Designing a minibinder against an actinomycete GPP34 protein

The target is an Actinomycetes protein of the Golgi phosphoprotein 3 (GPP34) family, possibly a single domain of it. The site is mostly helical, with a hydrophobic patch bordered by charged side chains.

Target sequence: MRVLFILDRLGEACIHWPQAPSTAVRAIQSQRKLQKLDFLIRNPDYLADLIISRWQDGCLPPERLLDARAVFKEREPELHTYRMLRNDHGAYEALDNALSMLRHLGLIAVRRAGSVSDERVRRRDYFLLQTGADQAQRLREDEEVLAWYDQQTAYVAAAVTGMTGAQLKQQQYGQPEYAATPVHQMIGGITERVRERLDAALAQEGLA

Starting binder, 73 residues: NDEERNRELAAQFSLAGRIVKESLAAGILDEQVLSSLRVFEGAYAELKARGKVTPEIQAEYDEVMRLYEAAKA

This is the structural model for those sequences.
């Protein structure tokens, strides 16, 4: 279900793309991008750290620090995040399973991009169809648990606004705990470091 | 973790069930509805195997399957 909200809030408008299916409204051009965005939804301390760094770089206004505070406080149990990533050795499989489920429900479409001779032949374009956008909206209204995931997706959307895929990749490698963690191992918690950063940033802006 | 997986299965069950019911109410029973029904049944079966079928989930399953059987006639 998170994947549906990711496509809906974080996908690029594709209505004018000649390669888009006729009912497609949003697109994400990389499974790796989906995984990075899903990581930020599931790891509030890393999301807050990203917000603070982008504010420090002048890329985000001060009110985004309030988002970092809200997201950070609601996601105190880092163990759930760590266990999910570790127990989710199939996180790539679970994301693929979620995408397959959404395809079977007729909510998304997947298309290959590039030529067979191109190194980019492995890229898949993921399209949110109008039916998928409609169901995302209904799920926000009808399901409190799913509304929480959608709210987290909204925080991520605000945090990464104006970023290219290359910039998003570069930003994540600037978080050494993320970059150094092998796929099959627990990502280290950064709660204490981020708490200190957030407190300092809020004080500097007079929002403490 | 197992708790997050159970929530995900319940969400898949609910979404697939809604789509099937809306299509059947519109008089539609095509390959897309059958595909959605397979998702619905698969989510139910996995919830059942994990011992996570609540009375609400059981009632929804019975309702959707009743509507599907009626639409086949």

The patch includes the target's Met1, Met101, Leu105, Leu107 and Leu139. The binder meets it with Ala11, Gln12, Leu15 and Ile19 on helix 1 and Val39 on helix 2. Every swap is made in the binder, and each step starts from and is compared with the best design so far. All structures and binding effects are computed, not measured, and may be mistaken.

Problem 1. What is the expected affinity change for Glu8Asp + Arg18Gln + Gln32Arg?

Solution. A large predicted decrease. On helix 1, Arg18 originally forms a salt bridge with target Asp142, while Glu8 has no steady partner. On helix 2, Gln32 hydrogen bonds to the backbone of target His104 and Leu105. The variant cannot be placed reliably, so disruption of these polar links is only a possible cause.

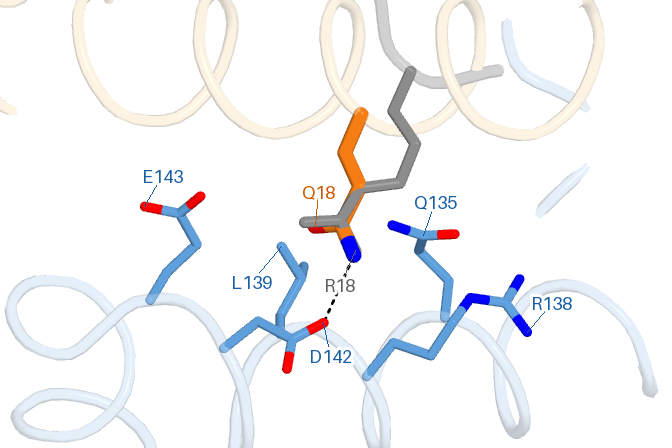
Arg18Gln near target Gln135, Arg138 and Asp142, with the old side chain gray, the new one orange and target residues blue. Here and below, any dashes link polar atoms that lie close in one sampled model; a bond that most other predictions lack is treated as absent in the text.

Problem 2. How would binding shift if the binder took on Glu4Leu + Arg18Gln + Glu22Ser?

Solution. It is predicted to weaken. Leu4, early in helix 1, gains contact with target Leu79, but Gln18 and Ser22 give up the salt bridges to target Asp142 and Arg138, respectively. The new hydrophobic contact seems too little to repay the lost charge pairs.

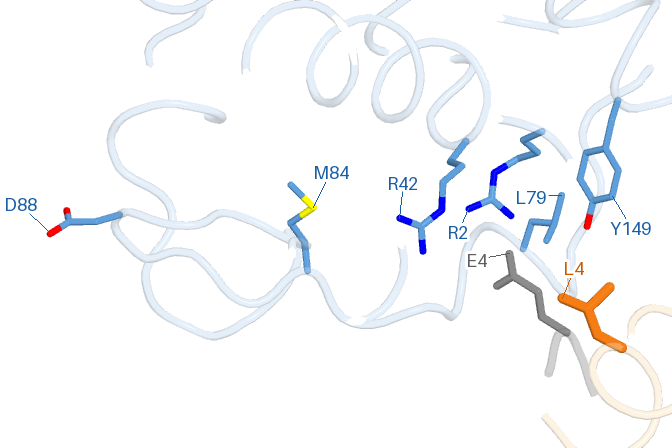
Glu4Leu with target Arg2, Arg42, Leu79 and Tyr149.

Problem 3. Label Ile19Ala as a gain, a loss or neutral for binding.

Solution. A large predicted loss. Ile19 rests against target Leu105 and Leu107, and with alanine there no convincing complex emerges. A lone methyl group probably cannot reach far enough to cover those leucines.

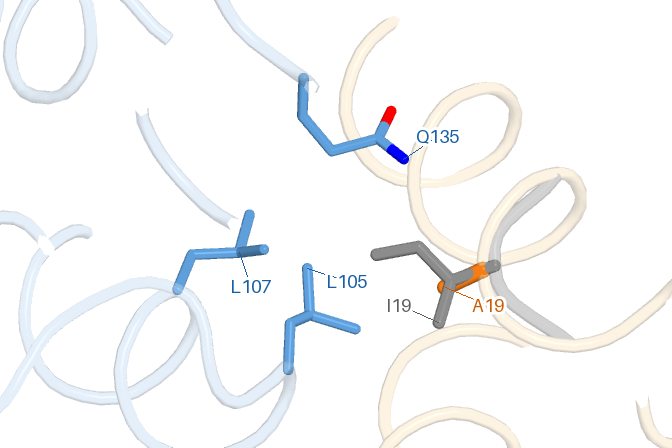
Ile19Ala, laid onto the earlier pose, with target Leu105, Leu107 and Gln135.

Problem 4. What change in affinity is expected from Gln12Met?

Solution. A predicted increase. Gln12 lies against target Met1 and Met101. Met12 keeps both and adds target Leu102, while binder Val39 gains contact with target His104. Methionine is similarly long and flexible but has no amide needing hydrogen bonds, which likely suits these nonpolar neighbours. The swap is carried forward.

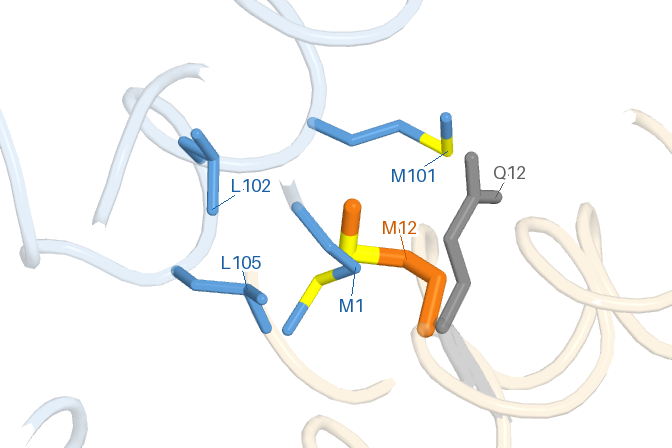
Gln12Met among target Met1, Met101, Leu102 and Leu105.

Problem 5. How would binding respond to Glu8Gln + Ala11Gly + Ser35Gly?

Solution. It is predicted to weaken sharply. In the best design so far, Glu8 pairs with target Arg2 and hydrogen bonds to the backbone of target Met1. Ala11 touches target Leu146, and Ser35 on helix 2 bonds to the backbone of target His104. The variant's placement is uncertain. Losing the charge may hurt, as may two glycines, which tend to destabilize helices.

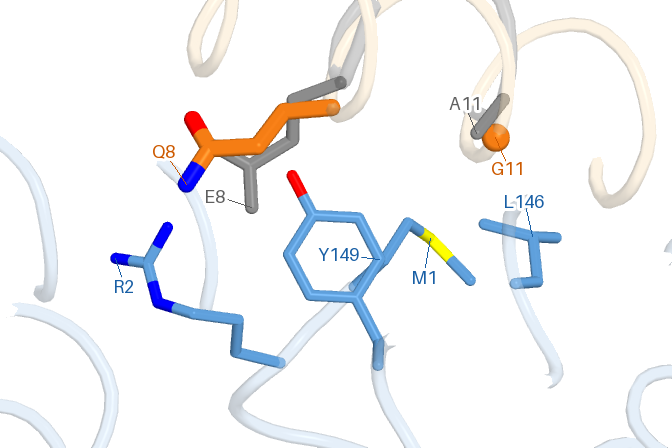
Glu8Gln + Ala11Gly with target Met1, Arg2, Leu146 and Tyr149.

Problem 6. Is Asn1His + Glu4Tyr + Ile19Asn a gain, a loss or neutral?

Solution. A large computed loss, with no dependable bound arrangement. Asn1 only grazes the target, but Glu4 now has salt bridges to target Arg2 and Arg42, which tyrosine cannot form. Asn19 puts a polar group where isoleucine covers two target leucines. That fits the lesson of Ile19Ala, although this step does not isolate it.

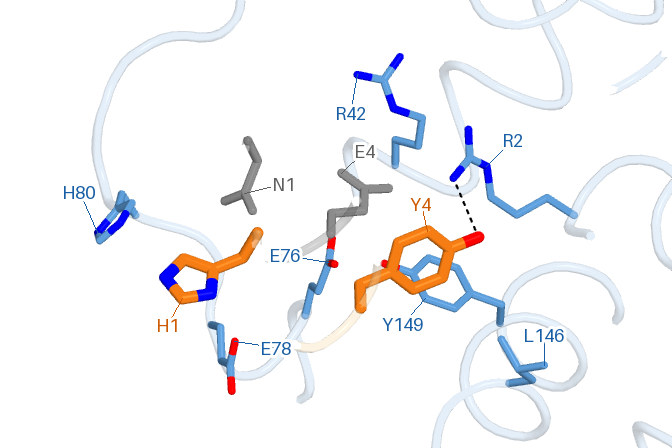
Asn1His + Glu4Tyr with target Arg2, Arg42, Glu78 and Tyr149.

Problem 7. What is the expected affinity change for Arg5Ala + Met12Phe + Ser36Gln?

Solution. A large predicted decrease. Phe12 keeps target Met1 and Met101 but trades Leu102 for Leu105. Gln36 on helix 2 also engages that leucine, which serine only brushes, and position 5 has no steady contact either way. Meanwhile binder Leu15 loses target Leu105, and Glu4 loses its salt bridges. The bulkier side chains may make their contacts at the expense of established ones.

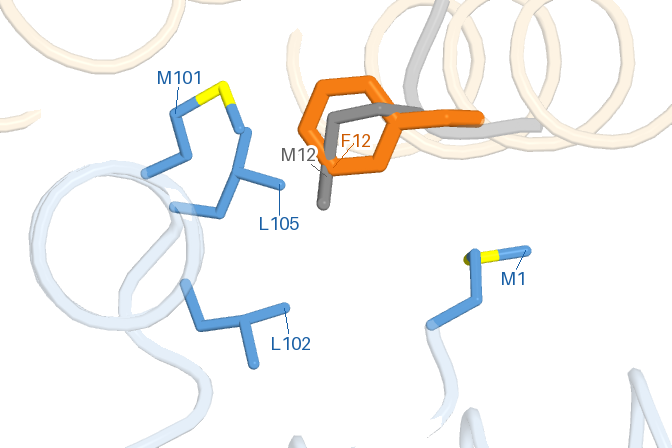
Met12Phe among target Met1, Met101, Leu102 and Leu105.

Problem 8. Which way would binding move with Arg7Gln + Leu15Ile + Val39Ala?

Solution. Modelled binding weakens greatly, and no clear docking remains. Arg7 is peripheral, but Leu15 contacts target Met1, Leu105, Leu107 and Gln135, and Val39 contacts target Met101, His104 and Leu105. Isoleucine branches closer to the backbone than leucine, and alanine is smaller than valine, so the central packing plausibly suffers even though it stays nonpolar.

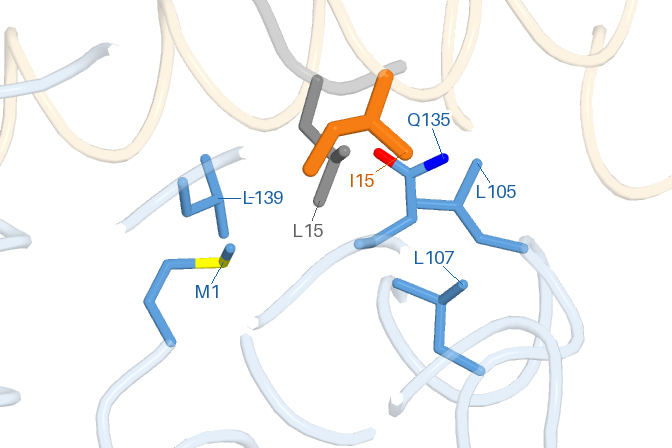
Leu15Ile with target Met1, Leu105, Leu107 and Leu139.

Problem 9. Classify Ala16Leu as a gain, a loss or neutral.

Solution. A large predicted loss. Ala16 on helix 1 just brushes target Leu105, and the leucine variant has no trustworthy placement. The contacts do not reveal why, though there may be too little room for a larger side chain.

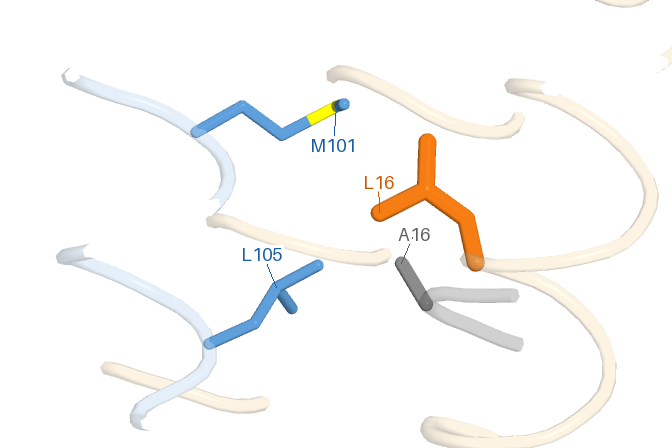
Ala16Leu beside target Met101 and Leu105.

Problem 10. What should Glu22Arg do to the computed affinity?

Solution. Computed affinity falls steeply. Glu22 forms a salt bridge with target Arg138, whereas Arg22 sets a positive charge beside that same arginine. With only one swap involved, attraction turning into repulsion is the likely explanation.

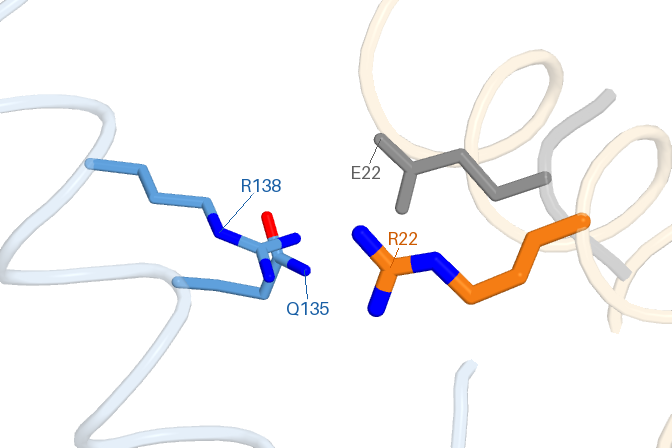
Glu22Arg with target Gln135 and Arg138.

Problem 11. How would binding shift with Asn1Phe + Glu22Ile + Ser35Tyr?

Solution. It is predicted to become much weaker, with no well-defined complex. Position 1 has little contact to lose. Ile22 cannot pair with target Arg138, and Tyr35 puts a large ring where serine approaches the backbone of target His104. Either could contribute.

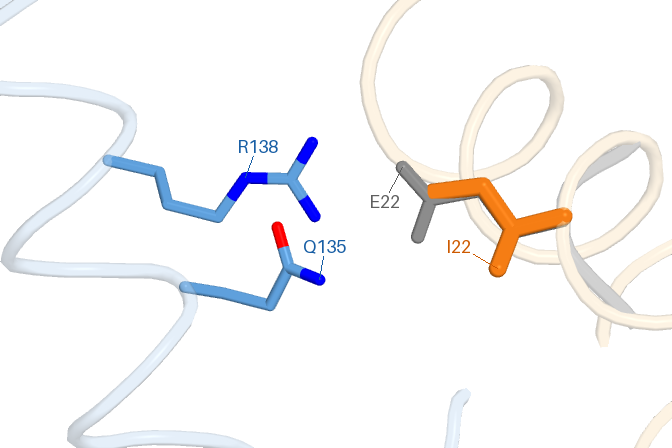
Glu22Ile, overlaid on the earlier pose, with target Gln135 and Arg138.

Problem 12. Label Glu8Met + Ser14Arg + Ser23Gln as a gain, a loss or neutral.

Solution. A predicted gain. All three sit on helix 1. Position 8 exchanges its polar links to target Met1 and Arg2 for hydrophobic contact with target Val145 and Tyr149. Arg14 forms a salt bridge with target Glu143, which serine hardly reaches, and Gln23 lightly touches target Leu105. Binder Glu22 adds a hydrogen bond to target Gln135, while Glu4 loses its salt bridges. The new packing and charge pair probably outweigh the losses, though no single swap can claim the credit. All three join Met12 in the best design so far.

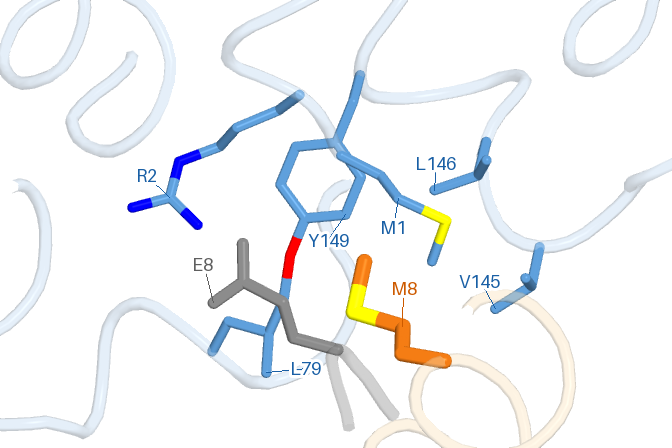
Glu8Met with target Met1, Arg2, Val145 and Tyr149.

Problem 13. What affinity change is expected for Met12Glu + Arg14His + Leu15Ile?

Solution. A large predicted decrease. Glu12 loses target Met1 and holds a charge against nonpolar Met101. His14 drops the salt bridge to target Glu143. Ile15 keeps target Met1 and Leu139 but loses Leu105, Leu107 and Gln135. Binder Arg18 regains its bridge to target Asp142, apparently without making up the difference.

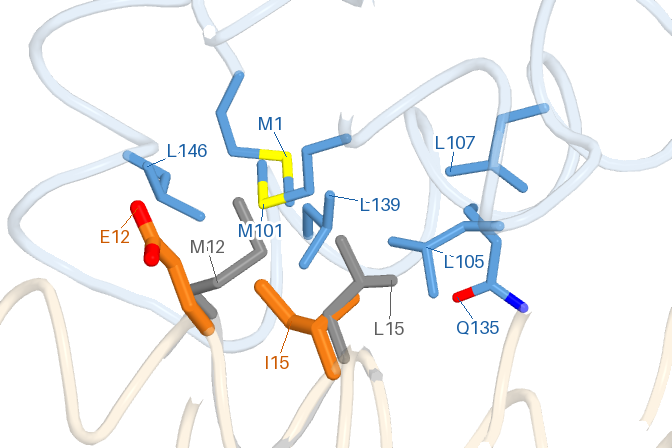
Met12Glu + Leu15Ile with target Met1, Met101, Leu105 and Leu139.

Problem 14. How would binding change if the binder carried Met8Lys + Arg14Tyr + Glu22Trp?

Solution. It is expected to weaken greatly, and the new contacts cannot be read with confidence. The swaps remove the charges that pair with target Glu143 and Arg138, and put a charged residue where methionine meets target Val145 and Tyr149. Any of these could matter.

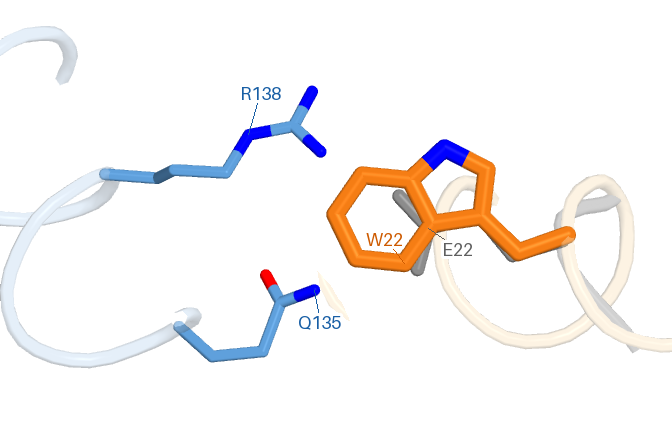
Glu22Trp, placed on the earlier pose, with target Gln135 and Arg138.

Problem 15. Is Asn1Ser a gain, a loss or neutral?

Solution. About neutral, as modelled. Asn1, in the loop at the start of the binder, only skims target Glu78, and serine has no steady contact. Little seems to be at stake here, and the swap is not kept.

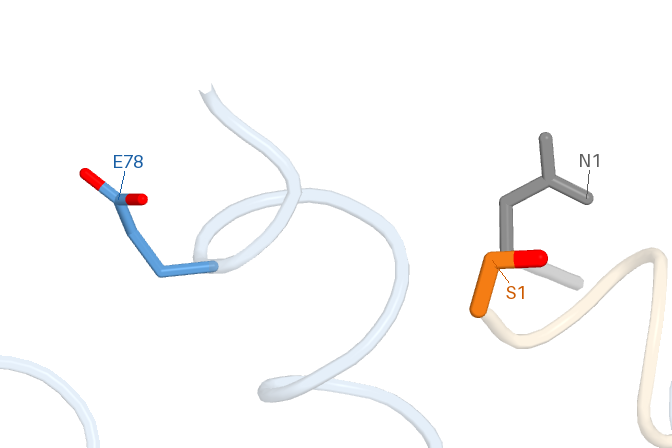
Asn1Ser with target Glu78.

Problem 16. What is the expected affinity change for Met8Val + Met12Thr + Leu15Asn?

Solution. A large predicted decrease, with no reliable fit to the target. Short, branched residues replace the methionines that reach target Val145, Tyr149, Met1 and Met101, and a polar amide replaces leucine at the centre of the patch. Together they probably strip away much of the hydrophobic contact of helix 1.

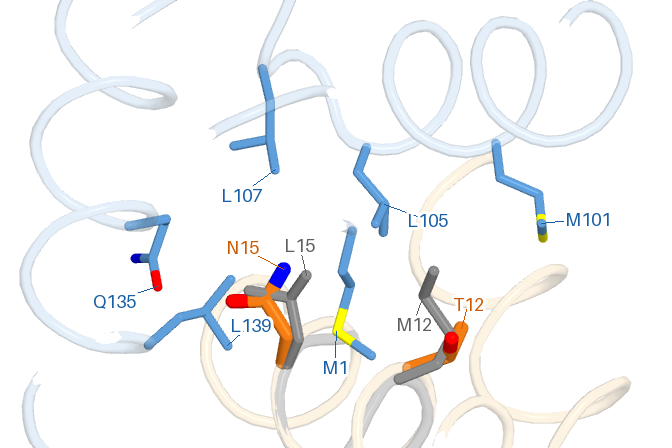
Met12Thr + Leu15Asn, laid onto the earlier pose, with target Met1, Met101, Leu105 and Leu107.

Problem 17. How would binding shift with Glu4Lys + Arg5Pro + Ala11Asp?

Solution. It is predicted to weaken markedly. Lys4 finds target Tyr82, but Asp11 loses alanine's contact with target Glu143, perhaps through repulsion. Binder Met8 also leaves target Val145 and Tyr149, and Met12 leaves target Met1. Position 5 has no steady contact before or after, yet proline could distort the start of helix 1.

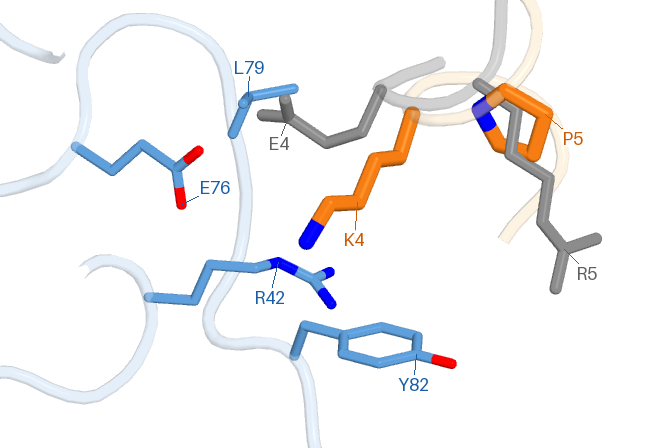
Glu4Lys + Arg5Pro, with the old binder laid onto the new pose, near target Arg42, Glu76, Leu79 and Tyr82.

The best design overall comes from step 12 and carries Glu8Met + Gln12Met + Ser14Arg + Ser23Gln. It is predicted to bind far better than the starting binder.

Final sequence: NDEERNRMLAAMFRLAGRIVKEQLAAGILDEQVLSSLRVFEGAYAELKARGKVTPEIQAEYDEVMRLYEAAKA

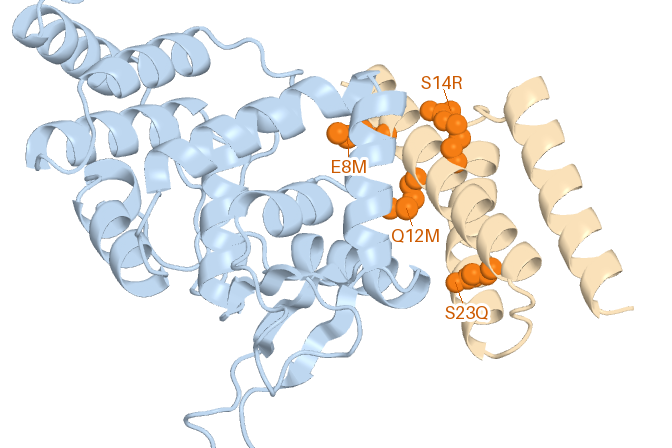
The final complex, with the target pale blue, the binder pale orange and the side chains that differ from the start as orange spheres.

Against this target, the predictions favor a hydrophobic face on helix 1 with matching charges at its edges. Single swaps support methionine over glutamine at binder position 12, isoleucine over alanine at 19, a small residue at 16, and glutamate at 22 opposite target Arg138. Contacts and combined swaps suggest keeping Leu15 at the centre, a small Ala11, Met8 against target Val145 and Tyr149, and Arg14 opposite target Glu143. They also favor Arg18 near target Gln135, and Ser35 and Val39 on helix 2 near target His104. The changes to avoid appear to be shrinking the central hydrophobic residues or making them polar, adding bulk at 16, facing target Arg138 with a positive charge at 22 and, less certainly, putting glycine or proline into the interface helices.